Side-chain swaps in a nanobody directed at a GerMN domain-containing protein

The target, a GerMN domain-containing protein from Streptomycetaceae, has the sequence: MLSLVLSPEGTIVTTAQDQTAEPSAQVAVTLDGCAKEDARAVLTALSTSFPSDRSADDLPDDDETGRPTIWTATYDVSQTLALPGPARLSEPVTVTAQGGYRAVDRLRESLAEAFAVRVVGTAAGDQEQEAQLRLDNQ

The starting binder, a nanobody numbered sequentially along its chain, is: QVQLQESGGGLVQAGGSLRLSCKASGILSRMNIVTWYRQAPGKERELVALIRKLGTTHTVDSVKGRFTISRDNVQNTVYLEMNNLKPEDTAVYYCNALDLGSGKSYWGQGTQVTVSS

This is the structural model for those sequences.
Amino acid sequence: MLSLVLSPEGTIVTTAQDQTAEPSAQVAVTLDGCAKEDARAVLTALSTSFPSDRSADDLPDDDETGRPTIWTATYDVSQTLALPGPARLSEPVTVTAQGGYRAVDRLRESLAEAFAVRVVGTAAGDQEQEAQLRLDNQ
Amino acid sequence: QVQLQESGGGLVQAGGSLRLSCKASGILSRMNIVTWYRQAPGKERELVALIRKLGTTHTVDSVKGRFTISRDNVQNTVYLEMNNLKPEDTAVYYCNALDLGSGKSYWGQGTQVTVSS
């Protein structure tokens, strides 16, 4: 049983009640070659469910390039905060998720609330996976 | 604490090749993503290529087919092989390594690549 306790500063921390430091429920997410608006839609859906390492200042929409690029973010999927509603994509997006098996599955399940999600590739390690997810409009 | 050191940059003529190395003081194979970025003068830092812990890679379209990222876990090093270099590839190249377990990423100090016409 994992317990999560906020510190007095309001930062979420794992306390000594965990008998060993459990592996982080972090998932690294990579979006490849999608438009800025589509990247924002995907990252916004994930941020509805999970805390992220990205701040509002890092949102792709304020980066003016206009060319396809790679977006990366990390998410703490230890708790699903909320489920995102359906969101719109202009074109299908491929998301690569890396993390523990349960962590990646939880992230995929949250994305499935906003998008149609199909697993199009996997790589499996001993305690971790890399999953390629194809996101379309529902 | 992991420290990264890039090497292999230099001056090369257009059409030439270089291989950059990103050597880590810690165990690089535990890093979930190792990424090469570059930054030309007056421009924002841009992602060039990445390699994930389980070995999958990605390379941006502008360098696809010319640049290849690879990893040697015995040498604790990630490489960027750059072929058919163009003047627009001139930049400082940085490596970054992300450790999901700690939530931390680490940056090297960069290595200069200059491609002359």

The site consists mainly of target strands. The binder's CDR2 lies against target Asp32, Thr96, Gln98 and the stretch from Ala123 to Glu130, while CDR3 meets Gln26 to Ala28 and Thr74. All structures and effects described here come from computation rather than experiment. Each variant is compared with the parent sequence, meaning the best design up to that point.

The first variant is N32S/L100Y. Binder Asn32 makes a backbone hydrogen bond to target Gln98, and Leu100 packs on target Gln26, Val27, Ala28 and Thr74. Carrying these swaps, the binder is predicted to bind worse than the parent sequence. No reliable pose emerges. Tyrosine may fit poorly in the leucine's place, although serine could also be responsible.

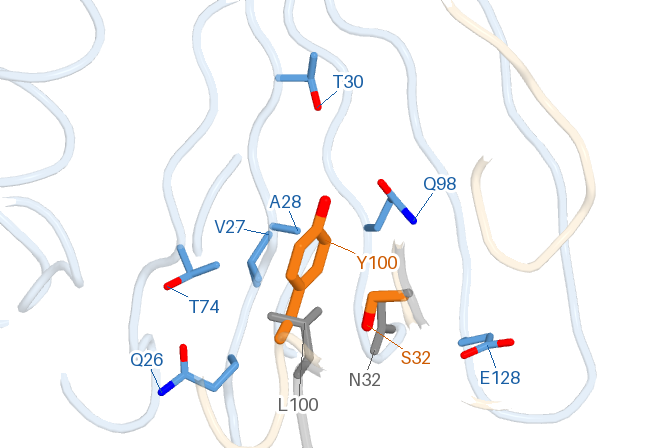
L100Y/N32S on the parent's pose, with old side chains gray, new ones orange and target residues, including Ala28, Thr74 and Gln98, blue. Dashes in these pictures mark polar contacts in a single prediction; the text follows the consensus of the predictions, so the two can differ.

H58K/L100F alters the same leucine along with binder His58, which packs on and hydrogen-bonds to target Asp32. The predicted outcome is a loss of affinity, and the binder cannot be placed with confidence. Lysine would complement the aspartate's charge, but its flexibility, or the bulk of phenylalanine, may outweigh that.

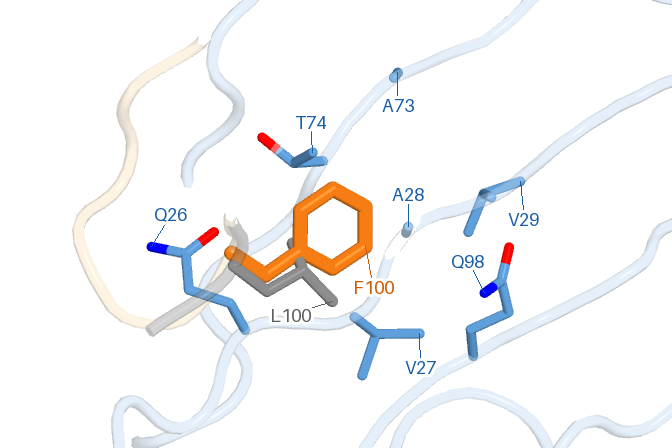
L100F on the parent's pose, beside target Gln26, Val27, Ala28 and Thr74.

R52K/T56A concerns CDR2, where Arg52 rests on target Thr96, Gln98 and Glu130, and Thr56 hydrogen-bonds to Glu130. Modelled binding is diminished, and the pose becomes uncertain. Lysine keeps the charge without arginine's flat end, and alanine has no hydroxyl, so either could weaken the hold around Glu130.

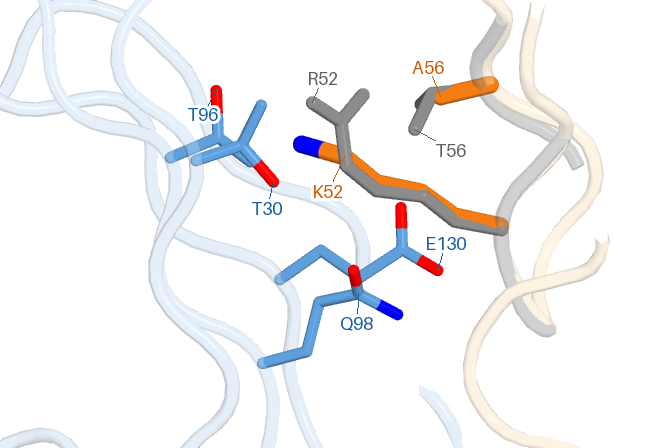
R52K/T56A on the parent's pose, near target Thr96, Gln98 and Glu130.

L54Y/L100T replaces both Leu100 and binder Leu54, which covers target Ala123 to Gly125 and Glu128 to Glu130, with a backbone hydrogen bond to the last. With these swaps, the modelled complex seems more loosely bound and has no dependable geometry. Both broadly packed leucines change shape and polarity at once, so their effects cannot be separated.

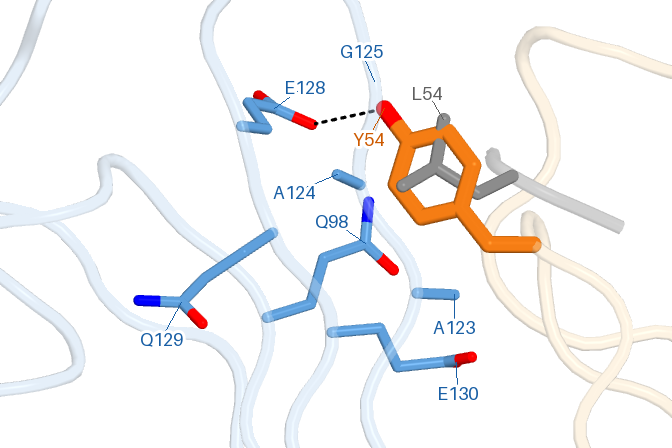
L54Y beside target Ala123 to Gly125 and Glu128 to Glu130.

I33T/L100A shortens Leu100 and changes binder Ile33, which only grazes target Thr30 and Gln98. The pair is likely a setback for predicted binding, and no pose is well supported. Both swaps remove nonpolar surface, and alanine probably cannot span the patch that leucine covers.

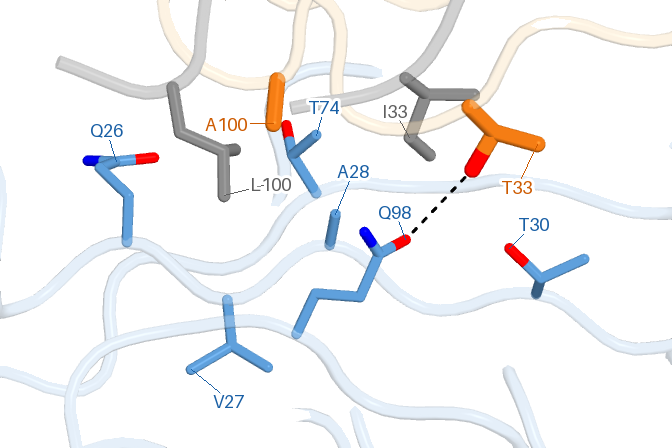
L100A/I33T near target Gln26 to Ala28, Thr30 and Thr74.

In L50F/K53N, binder Leu50 starts in faint contact with target Ile70, while Lys53 packs on target Glu128 and forms a salt bridge with it. This variant is expected to bind worse than the parent sequence, and its placement is unresolved. Neutral asparagine cannot keep the salt bridge, though the larger phenylalanine may also contribute.

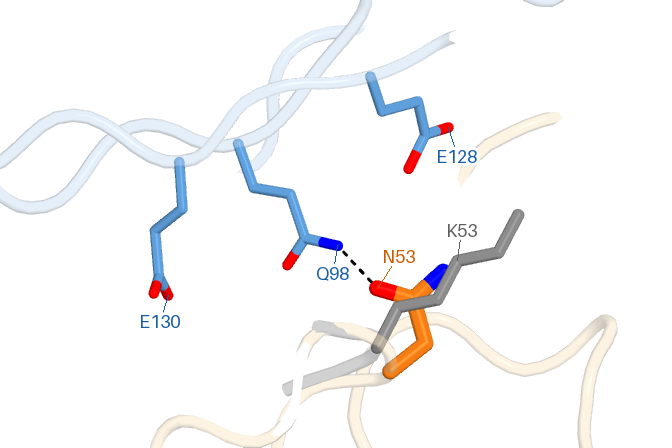
K53N beside target Gln98, Glu128 and Glu130.

H58N/G103R changes the histidine at target Asp32 and a CDR3 glycine with no persistent target contact. The predicted outcome is a large gain of affinity, and the variant becomes the parent sequence. Asn58 keeps both interactions with Asp32, while Arg103 packs on target Gln26 and forms a salt bridge with target Asp76. In the shifted pose, binder Glu44 moves away from the like-charged target Glu64, although binder Asp61 approaches target Asp32 and Leu54 loses some packing. The added charge pair plausibly helps on this acidic target, but neither swap is tested alone.

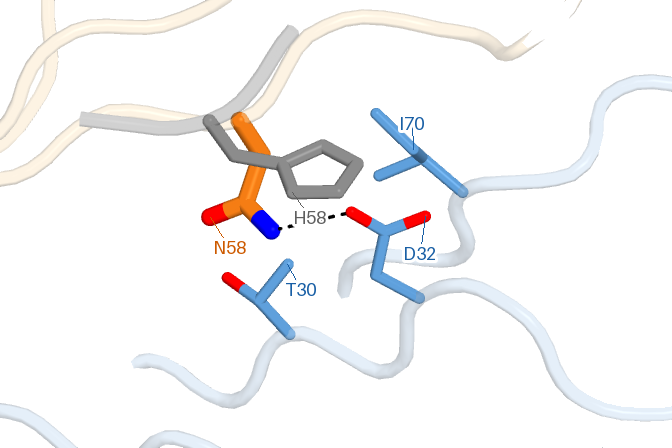
H58N beside target Thr30, Asp32 and Ile70.

R52F/G101N comes next. Binder Arg52 now hydrogen-bonds to target Thr30 besides its earlier packing, and Gly101 has no lasting partner. Predicted binding is enhanced, and both swaps are carried forward. Phe52 packs on target Ala28, Thr30, Thr96, Gln98 and Glu130, whereas Asn101 just brushes target Pro23. As the pose adjusts, binder Ile33 settles on Ala28 and Leu50 on Thr30, while Asn58 gives up its hydrogen bond to target Asp32 and Asp61 leaves that charge behind. A flat nonpolar ring probably suits the methyl groups of the target's alanine and threonines, though Asn101 may share the credit.

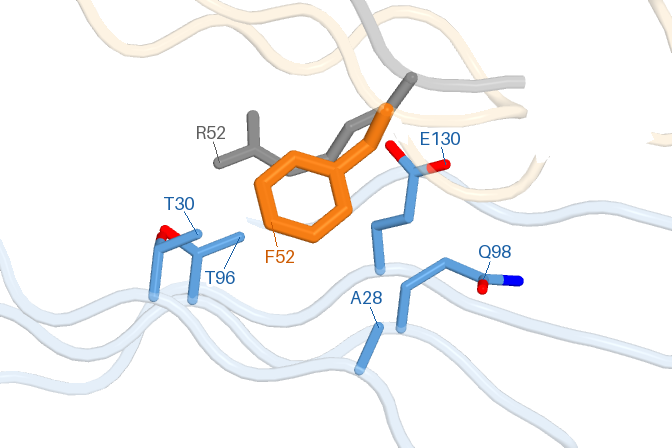
R52F among target Ala28, Thr30, Thr96, Gln98 and Glu130.

F52H/N101Y revisits the broadly packed Phe52 and the lightly touching Asn101. With these swaps, the modelled complex seems much more loosely bound. Tyr101 packs on target Pro23, and His52 hydrogen-bonds to target Thr30, but it retains packing only on Thr96 and Glu130. The binder shifts, and Asn58 loses a hydrogen bond to target Thr30 and its packing on Ile70. The new contacts apparently fail to make up for the smaller, more polar ring.

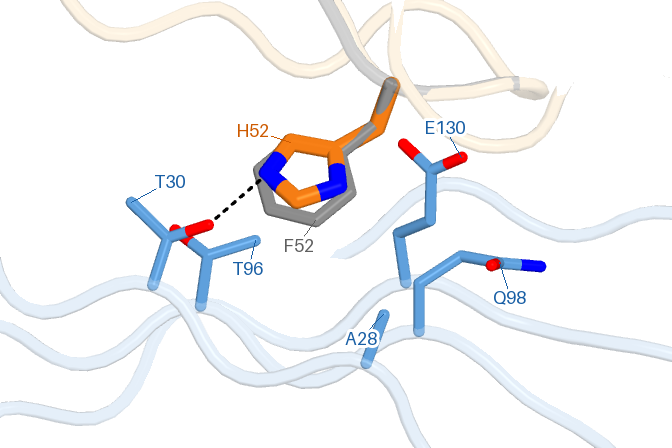
F52H among target Ala28, Thr30, Thr96, Gln98 and Glu130.

N32M/L54N replaces binder Asn32, hydrogen-bonded to target Gln98, and Leu54, which again spans its full target patch between Ala123 and Glu130. The prediction is a major setback, with no trustworthy pose. Methionine is a poor hydrogen-bond partner and asparagine a poor substitute for nonpolar packing, so either swap could be responsible.

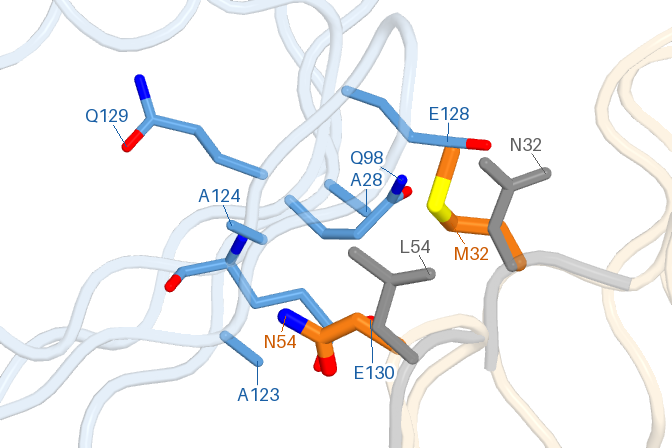
L54N/N32M on the parent's pose, near target Gln98, Ala123 and Glu128 to Glu130.

F52Y/N101F adds a hydroxyl to the binder's ring over target Thr30 and Thr96, and places another ring at the position near target Pro23. So modified, the binder is predicted to bind worse than the parent sequence. Tyr52 hydrogen-bonds to Thr96 but leaves Ala28 and Glu130, and Phe101 finds no stable contact. In the altered pose, binder Leu50 comes off Thr30, Ile33 moves there from Ala28, and Thr57 gains a backbone hydrogen bond to target Gln132. Satisfying the hydroxyl may pull the ring from its better seat.

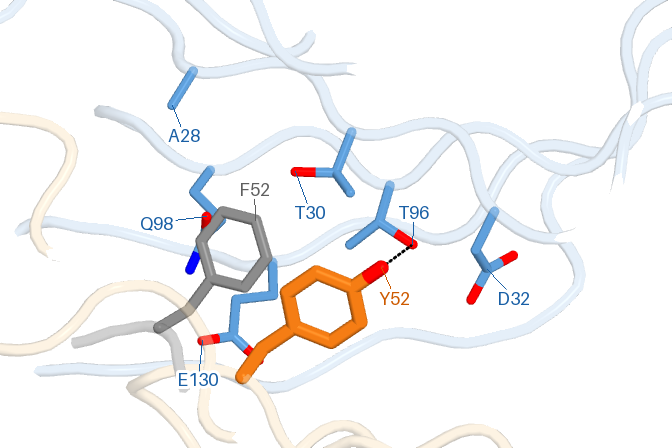
F52Y near target Ala28, Thr30, Thr96, Gln98 and Glu130.

L54K/N101Q replaces the binder leucine lying against target Ala123 to Gly125 and lengthens the asparagine near target Pro23. A large loss of affinity is predicted, and no convincing pose is found. Despite the nearby target glutamates, position 54 seems to need nonpolar packing more than charge, although every swap there has been accompanied by another.

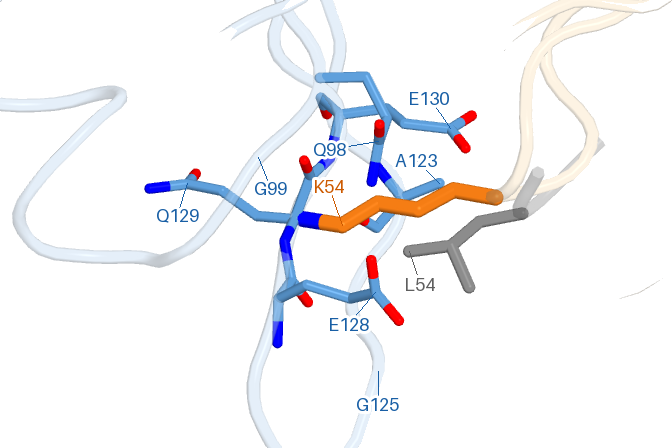
L54K on the parent's pose, near target Ala123, Gly125, Glu128 and Glu130.

I33Y/F52K/G55D alters binder Ile33 and Phe52, both resting on target Ala28, and Gly55, which skims target Glu130. Computed binding is greatly diminished, leaving the orientation undetermined. Tyrosine may crowd the interface, lysine removes the aromatic surface, and aspartate could repel Glu130.

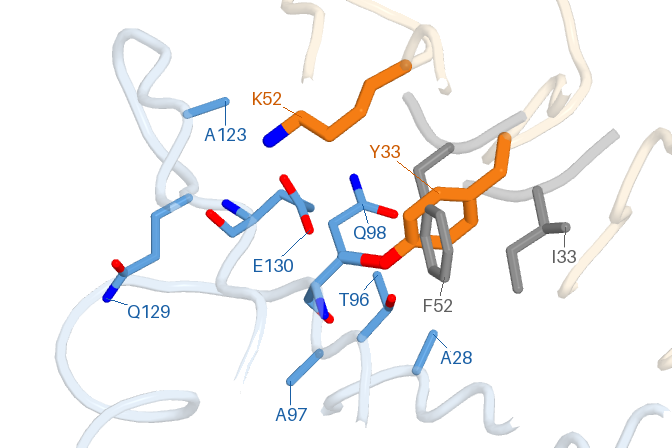
F52K/I33Y near target Ala28, Thr96, Gln98 and Glu130.

L50F/L98H changes binder Leu50, now packed on target Thr30, and binder Leu98, marginally in contact with target Thr74. With this pair, the modelled complex seems far less tightly bound. Phe50 lies on target Asp32 and Ile70 instead, and His98 makes no sustained contact. Binder Ile33 and Phe52 both leave target Ala28, even as binder Glu44 gains a salt bridge with target Arg67. The bulkier residue at 50 may lever the binder out of position.

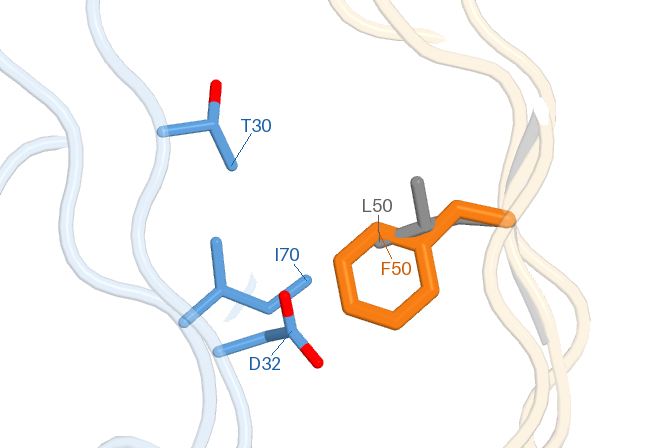
L50F near target Thr30, Asp32 and Ile70, with the parent laid onto the variant's pose.

I33V/D99S/S105N trims the binder isoleucine on target Ala28 and changes two CDR3 residues without steady target contacts. It is likely an improvement in predicted binding, and becomes the parent sequence. Val33 touches Ala28 only lightly, and Ser99 and Asn105 remain without regular partners. The contacts do not explain the gain, though removing a negative charge might help against an acidic target.

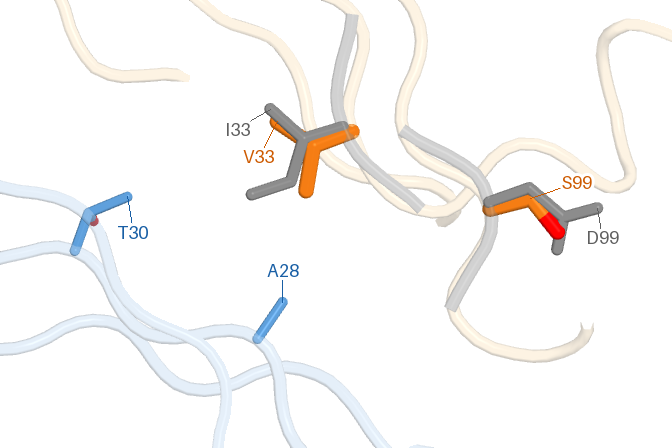
I33V/D99S with target Ala28 and Thr30.

L50F/T57I changes the binder leucine on target Thr30 together with Thr57, which scarcely reaches target Gln132. Carrying these swaps, the binder is expected to bind much worse than the parent sequence. Phe50 packs on target Thr30, Asp32 and Thr96, while Ile57 stays peripheral. The pose moves, and despite some new contacts, binder Gly55 and Asn58 lose hydrogen bonds to target Glu130 and Thr30, respectively, and Val60 leaves target Ile70. All variants containing Phe50 fare worse, which suggests that the ring is too large here.

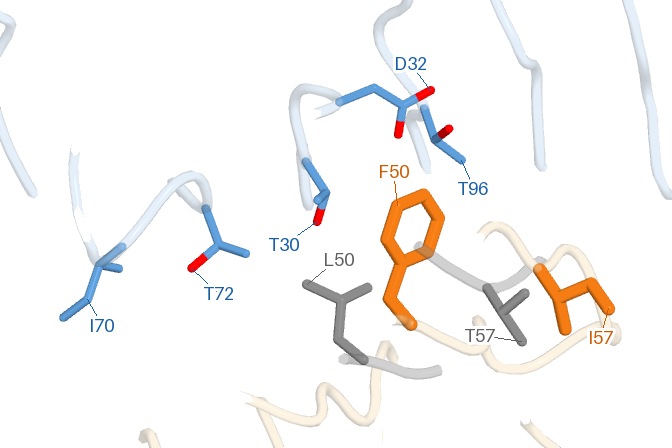
L50F/T57I near target Thr30, Asp32, Ile70 and Thr96.

The best design therefore carries I33V/R52F/H58N/D99S/G101N/G103R/S105N. It has a confidently modelled interface and is predicted to bind far better than the starting binder. Its sequence is: QVQLQESGGGLVQAGGSLRLSCKASGILSRMNVVTWYRQAPGKERELVALIFKLGTTNTVDSVKGRFTISRDNVQNTVYLEMNNLKPEDTAVYYCNALSLNSRKNYWGQGTQVTVSS

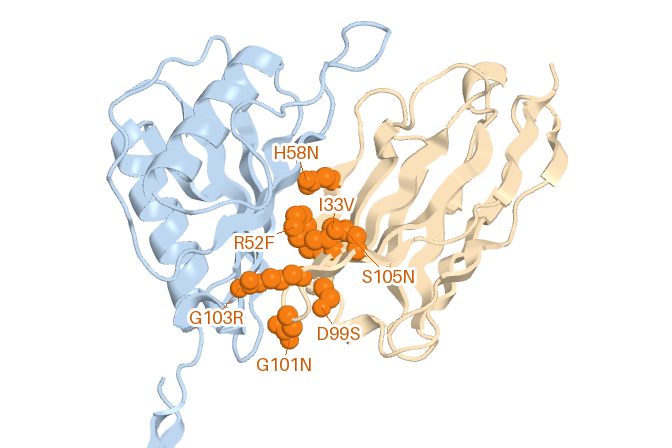
The final complex, with the target pale blue, the binder pale orange and the changed side chains as orange spheres.

The predictions favor an interface centered on the binder's CDR2. Phenylalanine suits position 52, across target Ala28, Thr30, Thr96, Gln98 and Glu130, and leucines suit 50, 54 and 100. Lys53 pairs with target Glu128, while the backbone from 53 to 56 and the Thr56 hydroxyl hydrogen-bond to Glu130. Asparagines at 32 and 58 hydrogen-bond to target Gln98 and Thr30, and binder Leu47 and Val60 cover target Ile70. Arg103 belongs to a favored pair of swaps, although its salt bridge is not among the final contacts. With the caveat that swaps were always combined, the predictions argue against phenylalanine at 50, lysine or polar rings at 52, loss of the charge at 53, and aromatic, polar or much smaller replacements for the leucines at 54 and 100.